# Mutating a nanobody against archaeal ribosomal protein L7Ae

The starting design was a 126-residue nanobody modelled against the archaeal 50S ribosomal protein L7Ae, lying across two helices and an adjoining loop. All structures and outcomes here came from computation on the interface, and none was measured experimentally.

Target sequence: MSAAHVRFETPADLNDQTYEMIKLVRESGRIKKGSNEVTKSAERGQAKMVIMAEDVNPPELLAHIPLICEEKGIPYAYVTSQQYLAAESGLPDGSRTASIAIIEVGSSANEAFAEIVANVEKLKA

Starting nanobody: DVQLVESGGGLVQAGGSLRLSCAASGFTISDYNMYWGRQAPGKGREWVSGIYRVGDITAYASSVKGRFTISRDNAKNTLYLQMNNLKPEDTALYYCVKRSVIRDSGGLPFEVYNYWGQGTQVTVSS

Structure prediction before any mutation:
Amino acid sequence: MSAAHVRFETPADLNDQTYEMIKLVRESGRIKKGSNEVTKSAERGQAKMVIMAEDVNPPELLAHIPLICEEKGIPYAYVTSQQYLAAESGLPDGSRTASIAIIEVGSSANEAFAEIVANVEKLKA
Amino acid sequence: DVQLVESGGGLVQAGGSLRLSCAASGFTISDYNMYWGRQAPGKGREWVSGIYRVGDITAYASSVKGRFTISRDNAKNTLYLQMNNLKPEDTALYYCVKRSVIRDSGGLPFEVYNYWGQGTQVTVSS
Repeated sequence: MSAAHVRFETPADLNDQTYEMIKLVRESGRIKKGSNEVTKSAERGQAKMVIMAEDVNPPELLAHIPLICEEKGIPYAYVTSQQYLAAESGLPDGSRTASIAIIEVGSSANEAFAEIVANVEKLKA
Repeated sequence: DVQLVESGGGLVQAGGSLRLSCAASGFTISDYNMYWGRQAPGKGREWVSGIYRVGDITAYASSVKGRFTISRDNAKNTLYLQMNNLKPEDTALYYCVKRSVIRDSGGLPFEVYNYWGQGTQVTVSS
């Protein structure tokens, strides 16, 4: 159940809310996709949030990302599926992505973003 | 030595307001994520609000959203919680928290550690 990169358990409703928030970010914000771009943006302090798929195999590919986020003070969240994460992020049909970084939240996503931050911080507390 | 000293609690009637302060020493608050938690008698600790070290991102528990405001003054090294429209269910010991990453001797992140202050009591009468 718990993979090496997964640091807390995400309830199903939070998972669904996270997908919805990503859709809203696409409307007026900016997302970077893929573990290399996510790692770079987190290390540079550019990421506002990082989202990782739980089904990454092997999970060690992403194990460093939550620790960078903790060190840089970046909220991070999980969703169940690389396929759904890719679809919600706007990648072509059939794509998979292990992680994304929100660089700019955008005006349409502000409230949803704040709700996700509050919910993941509660799980980490 | 890290110290977190909360103040500003007290007895207030429902509908009233209080402003809590958390004076930090031994570290710079702008370098860390900081949050407020609370613990009502006989209950577990509840996360209330947080402020991120980077940007002015703030977050609130649903029970306090719209009534409480977290802020910090980096020059005074102090975290604040403005509490408006207080309700009896807000009665609790309120404490601030520093969230830290501890590294092992090889320089790798080892664990996340929360340092809690001792708290300030807020009592809301109906």

Numbering is sequential along each chain rather than by an antibody scheme, and residues are the nanobody's unless marked as the target's.

CDR3 covered one helix, where Arg99 and Arg103 formed salt bridges with target Glu70 and Glu71, respectively. Tyr52 in CDR2 reached from the target's Gly73–Pro75 loop to its C-terminal helix. Trp47, Ile57 and Ala59 lay along that helix, and Lys65 paired with target Glu115.

## 1. Arg99Asp

Should Arg99Asp be adopted, the prediction ran, the target would be held more weakly. Arg99 had paired with target Glu70 while resting against the like-charged target Lys124. The variant could not be placed reliably, but aspartate presumably turned the salt bridge into a repulsion.

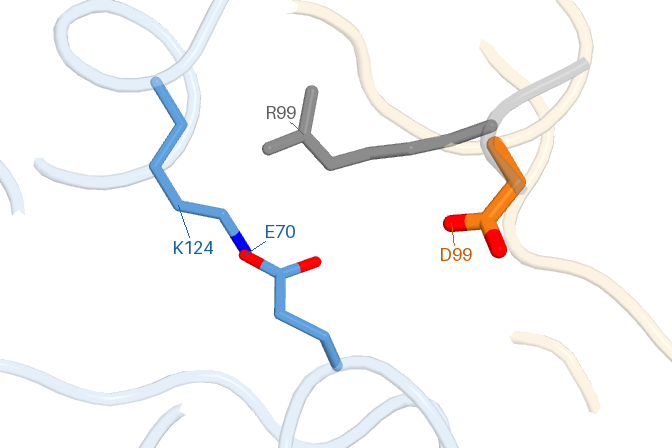
Arg99Asp laid onto the earlier pose, with the old side chain gray, the new one orange, and target Glu70 and Lys124 blue. Each close-up shows one of several predicted models, with close polar atoms joined by dashes; the text follows the consensus of the predictions, so the two can differ.

## 2. Arg99Phe

There was reason to expect that Arg99Phe made binding weaker. No trustworthy pose emerged. Phenylalanine offered bulk but no charge for target Glu70, suggesting that filling the space was not enough.

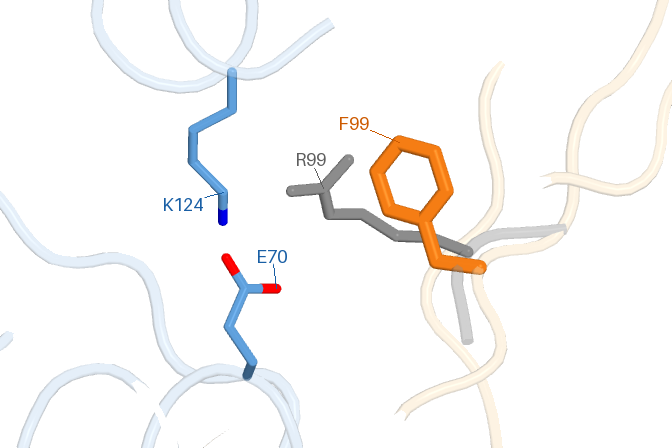
Arg99Phe laid onto the earlier pose, beside target Glu70 and Lys124.

## 3. Tyr52Ser

Tyr52Ser was assessed, and the computed verdict was a loss. The tyrosine had touched target Gly73, Ile74, Pro75 and Val117 and hydrogen-bonded to target Glu121. Small, polar serine probably covered this largely nonpolar patch poorly, though its placement remained uncertain.

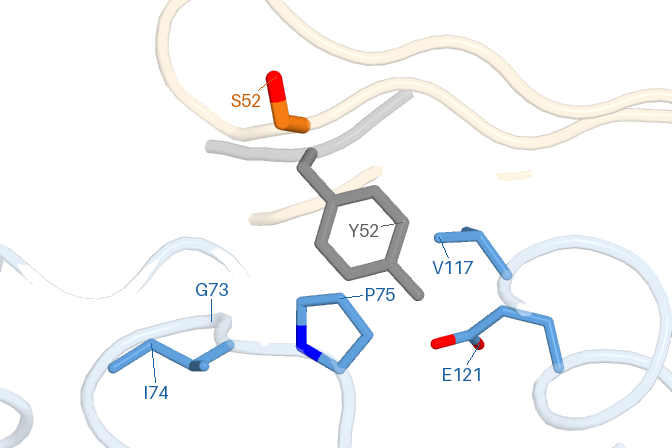
Tyr52Ser laid onto the earlier pose, among target Gly73, Ile74, Pro75, Val117 and Glu121.

## 4. Ile57Asp

In the event of Ile57Asp, affinity was predicted to decrease. This CDR2 isoleucine had leaned against target Phe113. The variant gave no dependable pose, but a carboxylate is costly to strip of water and would be a poor partner for that ring.

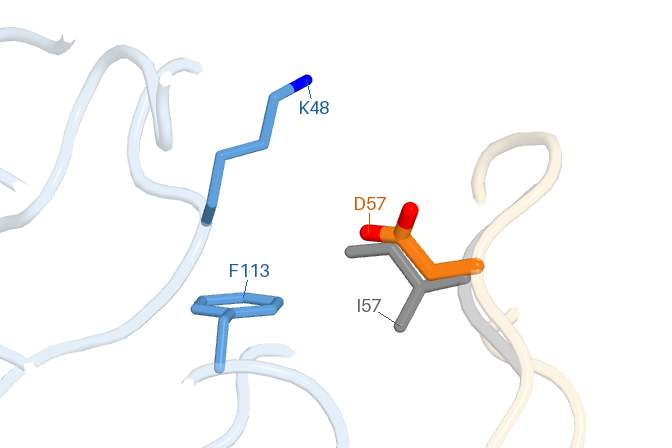
Ile57Asp laid onto the earlier pose, near target Lys48 and Phe113.

## 5. Arg53Lys

What Arg53Lys did to modelled binding was leave it about as it was. Like arginine, lysine at this CDR2 position hydrogen-bonded to the backbone of target Glu71 and lay against target Lys72 and Gly73. The mutation was not kept.

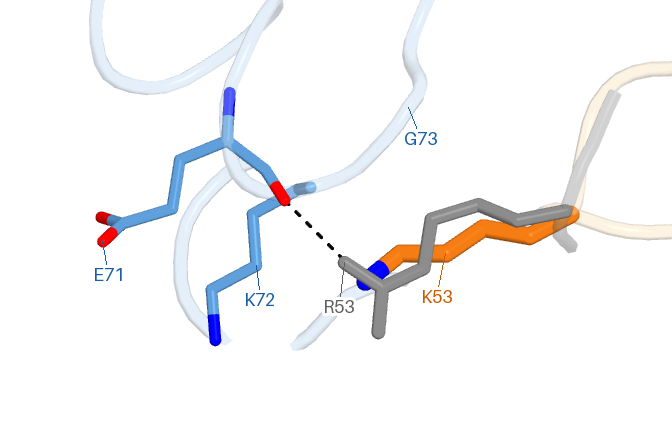
Arg53Lys beside target Glu71, Lys72 and Gly73.

## 6. Arg99Ala

Carrying Arg99Ala, the nanobody was expected to attach less firmly, and its pose was unresolved. Acidic, aromatic and small replacements had now all fared worse, with the missing salt bridge to target Glu70 the likeliest common cause. The starting sequence remained the working design.

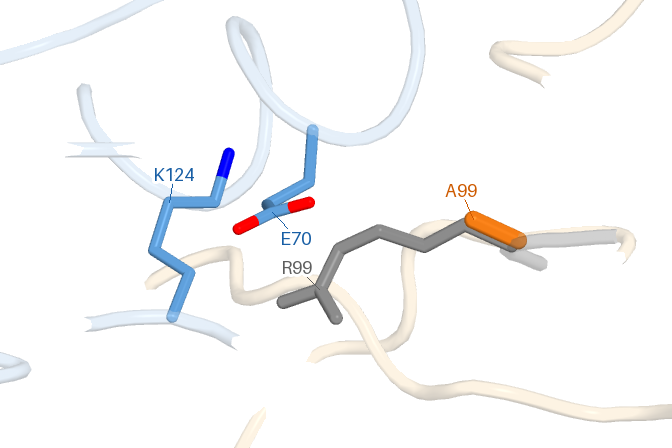
Arg99Ala laid onto the earlier pose, with target Glu70 and Lys124.

## 7. Arg53Ile and Ala59Phe

With Arg53Ile and Ala59Phe adopted, the target was predicted to be held far more tightly. Ile53 gave up the hydrogen bond to the backbone of target Glu71 but stayed against target Gly73. Further along CDR2, Ala59 had touched target Val117 and Ala118; the phenyl ring now covered target Ala118 and Glu121, contacts that Trp47 relinquished.

A broader face against the helix plausibly helped, although this step could not apportion credit. Both mutations entered the working design.

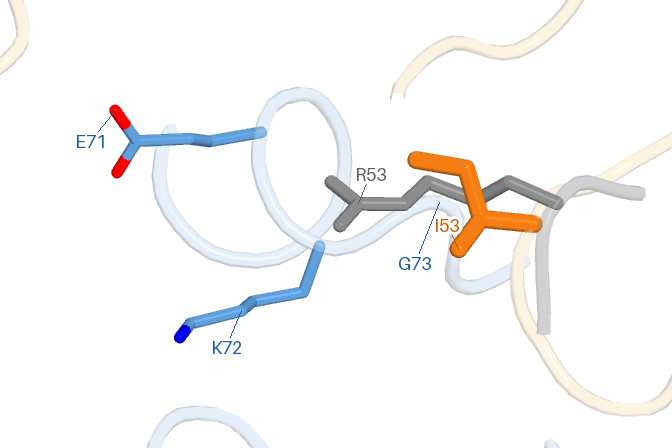
Arg53Ile beside target Glu71, Lys72 and Gly73.

## 8. Val54Gln

There was reason to expect stronger binding from Val54Gln. The CDR2 valine had only grazed target Ala47, Lys48 and Lys72 through Ile74. Longer and polar, glutamine made a hydrogen bond to target Lys48, which may explain the gain. It was carried forward.

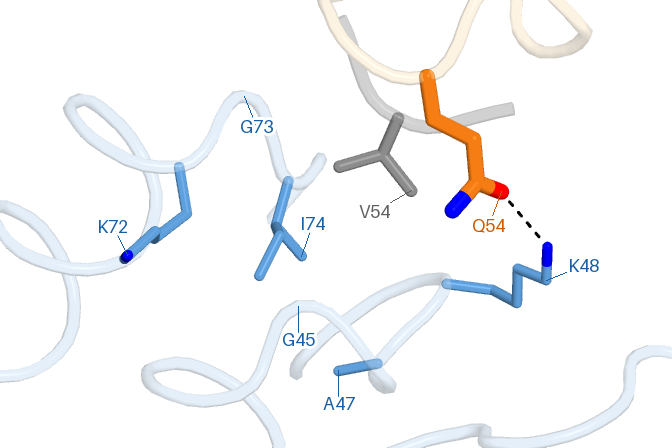
Val54Gln among target Gly45, Ala47, Lys48, Lys72, Gly73 and Ile74.

## 9. Phe59Ala

For the reversion Phe59Ala, the computed verdict was a large loss. Alanine returned to target Val117 and Ala118, and Trp47 settled against target Ala118, Glu121 and Ala125. Hydrogen bonds to the target's terminal backbone disappeared: Trp47 to target Lys124, and Arg99 and Asn114 to target Ala125.

This isolated the ring's contribution and suggested that it influenced how the whole nanobody sat. Phe59 stayed.

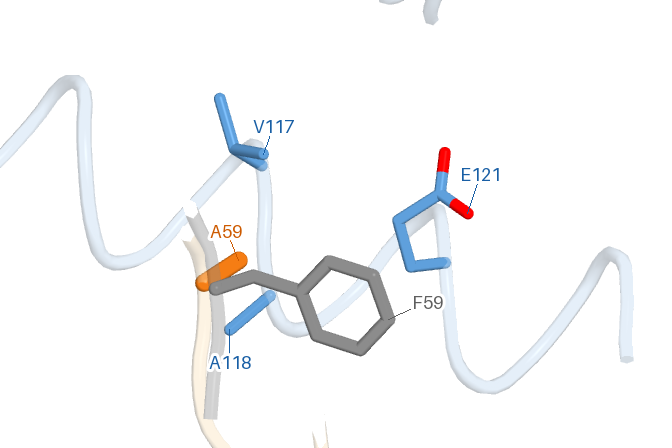
Phe59Ala against target Val117, Ala118 and Glu121.

## 10. Ile57Val and Phe59Tyr

With Ile57Val and Phe59Tyr together, affinity was expected to fall sharply. Ile57 by now rested on target Pro75, which the shorter valine scarcely reached. Tyr59 retained the ring's contacts and added target Val117. Elsewhere, Tyr52 left target Val117, Gln54 lost its bond to target Lys48, and Arg99 met target Lys124. Either mutation could have been responsible, and neither was kept.

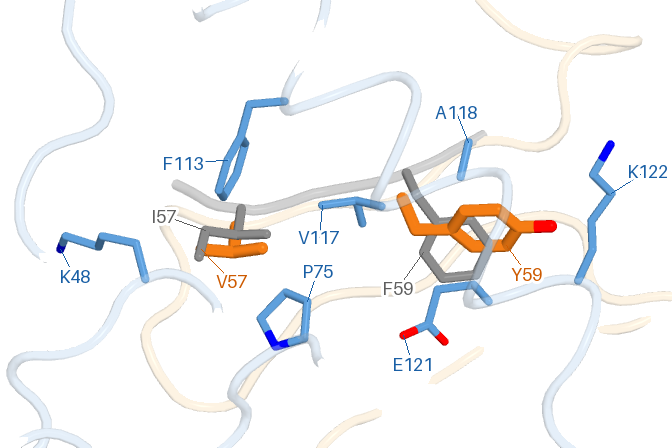
Ile57Val and Phe59Tyr with target residues including Pro75, Phe113, Val117, Ala118 and Glu121.

## 11. Tyr52Val

What Tyr52Val did to predicted binding was leave it roughly unchanged. Valine still touched target Pro75, Val117 and Glu121, but lost the hydrogen bond and the reach to target Gly73 and Ile74. Among other shifts, Gln54 traded its bond to target Lys48 for contact with target Pro75, while Phe59 and the Tyr60 backbone engaged target Lys122.

These gains may have offset the losses. Set beside serine, albeit in a different background, valine suggested that nonpolar packing mattered more here than the hydroxyl. Tyr52 was retained.

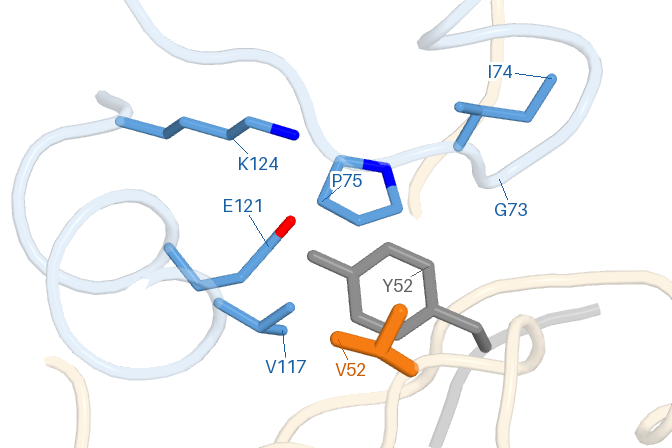
Tyr52Val among target Gly73, Ile74, Pro75, Val117, Glu121 and Lys124.

## 12. Tyr35Trp

Carrying Tyr35Trp, the nanobody was predicted to attach far less firmly. Tyr35 in CDR1 had hydrogen-bonded to target Glu121; tryptophan touched that residue and target Lys124 without making the bond. Tyr52 also lost target Ile74, Gln54 its bond to target Lys48, and Lys65 its salt bridge with target Glu115. The bulkier indole seemed to disturb the wider interface, and it was set aside.

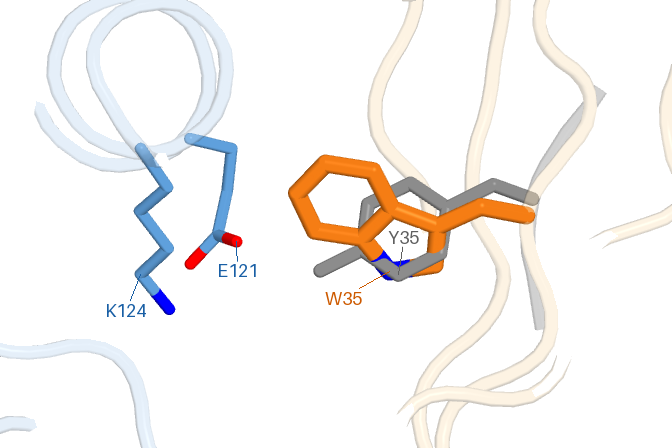
Tyr35Trp beside target Glu121 and Lys124.

## 13. Phe59Tyr

Should Phe59Tyr be adopted alone, the modelling indicated, the target would be held far more weakly. The ring kept target Glu121 but exchanged target Ala118 for Val117, and Arg99 again met target Lys124. Such modest shifts hardly explained the size of the loss, though the hydroxyl may have lacked room. Tyrosine, which was not kept, could thus account for step 10, leaving the effect of Ile57Val unknown.

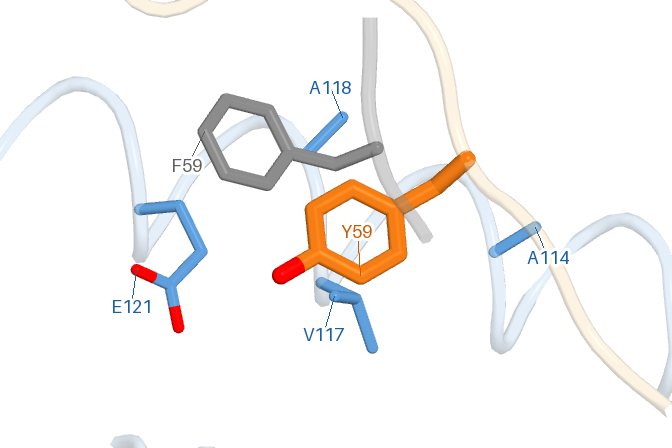
Phe59Tyr against target Ala114, Val117, Ala118 and Glu121.

## 14. Asn114Trp

There was reason to expect much weaker binding from Asn114Trp. This CDR3 asparagine had hydrogen-bonded to the backbone of target Ala125. Tryptophan probably forfeited that bond and crowded the chain end, but there was no convincing pose to confirm it. Asn114 stayed.

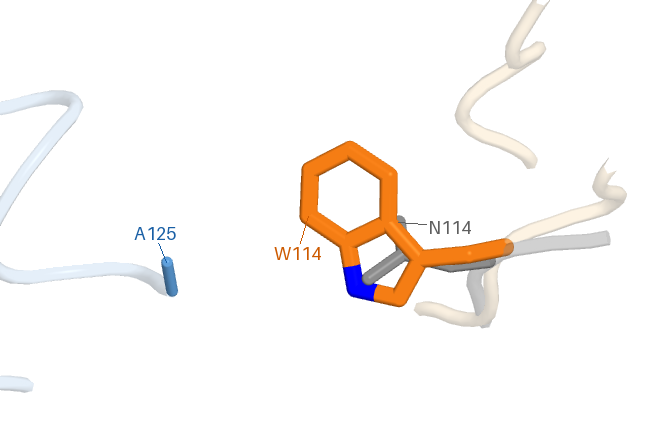
Asn114Trp laid onto the earlier pose, beside target Ala125.

## 15. Phe59His

Phe59His was assessed, and the computed verdict was a gain. Histidine kept target Ala118 and Glu121 and added target Val117. Tyrosine had touched the same residues in step 10, so contacts alone did not explain the result. Perhaps a compact, polar ring suited the neighbouring glutamate, supplying the surface alanine lacked without tyrosine's length. His59 was kept.

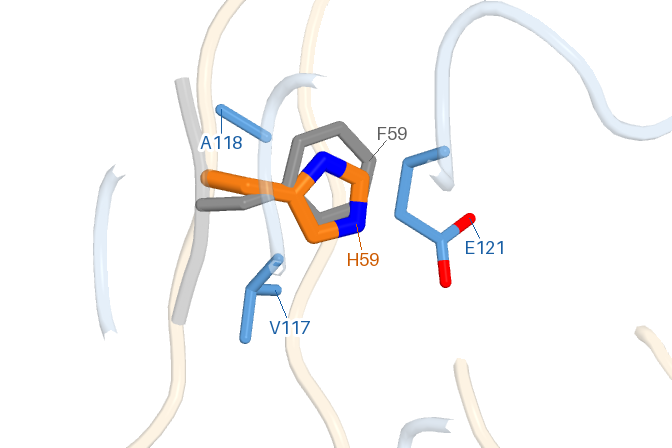
Phe59His against target Val117, Ala118 and Glu121.

## The resulting design

The best design carried Arg53Ile, Val54Gln and Ala59His. It was predicted to bind far better than the start, with a confidently modelled interface.

Final nanobody: DVQLVESGGGLVQAGGSLRLSCAASGFTISDYNMYWGRQAPGKGREWVSGIYIQGDITHYASSVKGRFTISRDNAKNTLYLQMNNLKPEDTALYYCVKRSVIRDSGGLPFEVYNYWGQGTQVTVSS

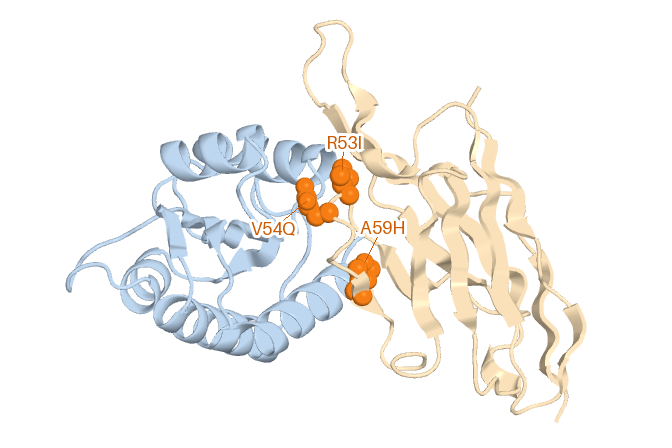
The final complex, with the target pale blue, the nanobody pale orange, and the side chains that differ from the start as orange spheres.

## What this target wants from a binder

At the target's acidic helix, the predictions favored positive charge, with Arg99 facing target Glu70. Arg103 paired with target Glu71, and Val101, Pro109 and Val112 supplied surrounding packing, though these were never varied.

Across the target's loop and C-terminal helix, they favored nonpolar surface: tyrosine or valine at 52 and isoleucine at 57, alongside Ile53, whose contribution was never isolated. Position 59 did best with a modest ring, histidine ahead of phenylalanine. Tyr35 and Asn114 provided hydrogen bonds to target Glu121 and the terminal backbone, respectively. Glutamine was preferred to valine at 54, although its bond to target Lys48 was not among the final contacts.

The predictions argued against removing the positive charge at 99, and against serine at 52, aspartate at 57, alanine or tyrosine at 59, and tryptophan at 35 or 114.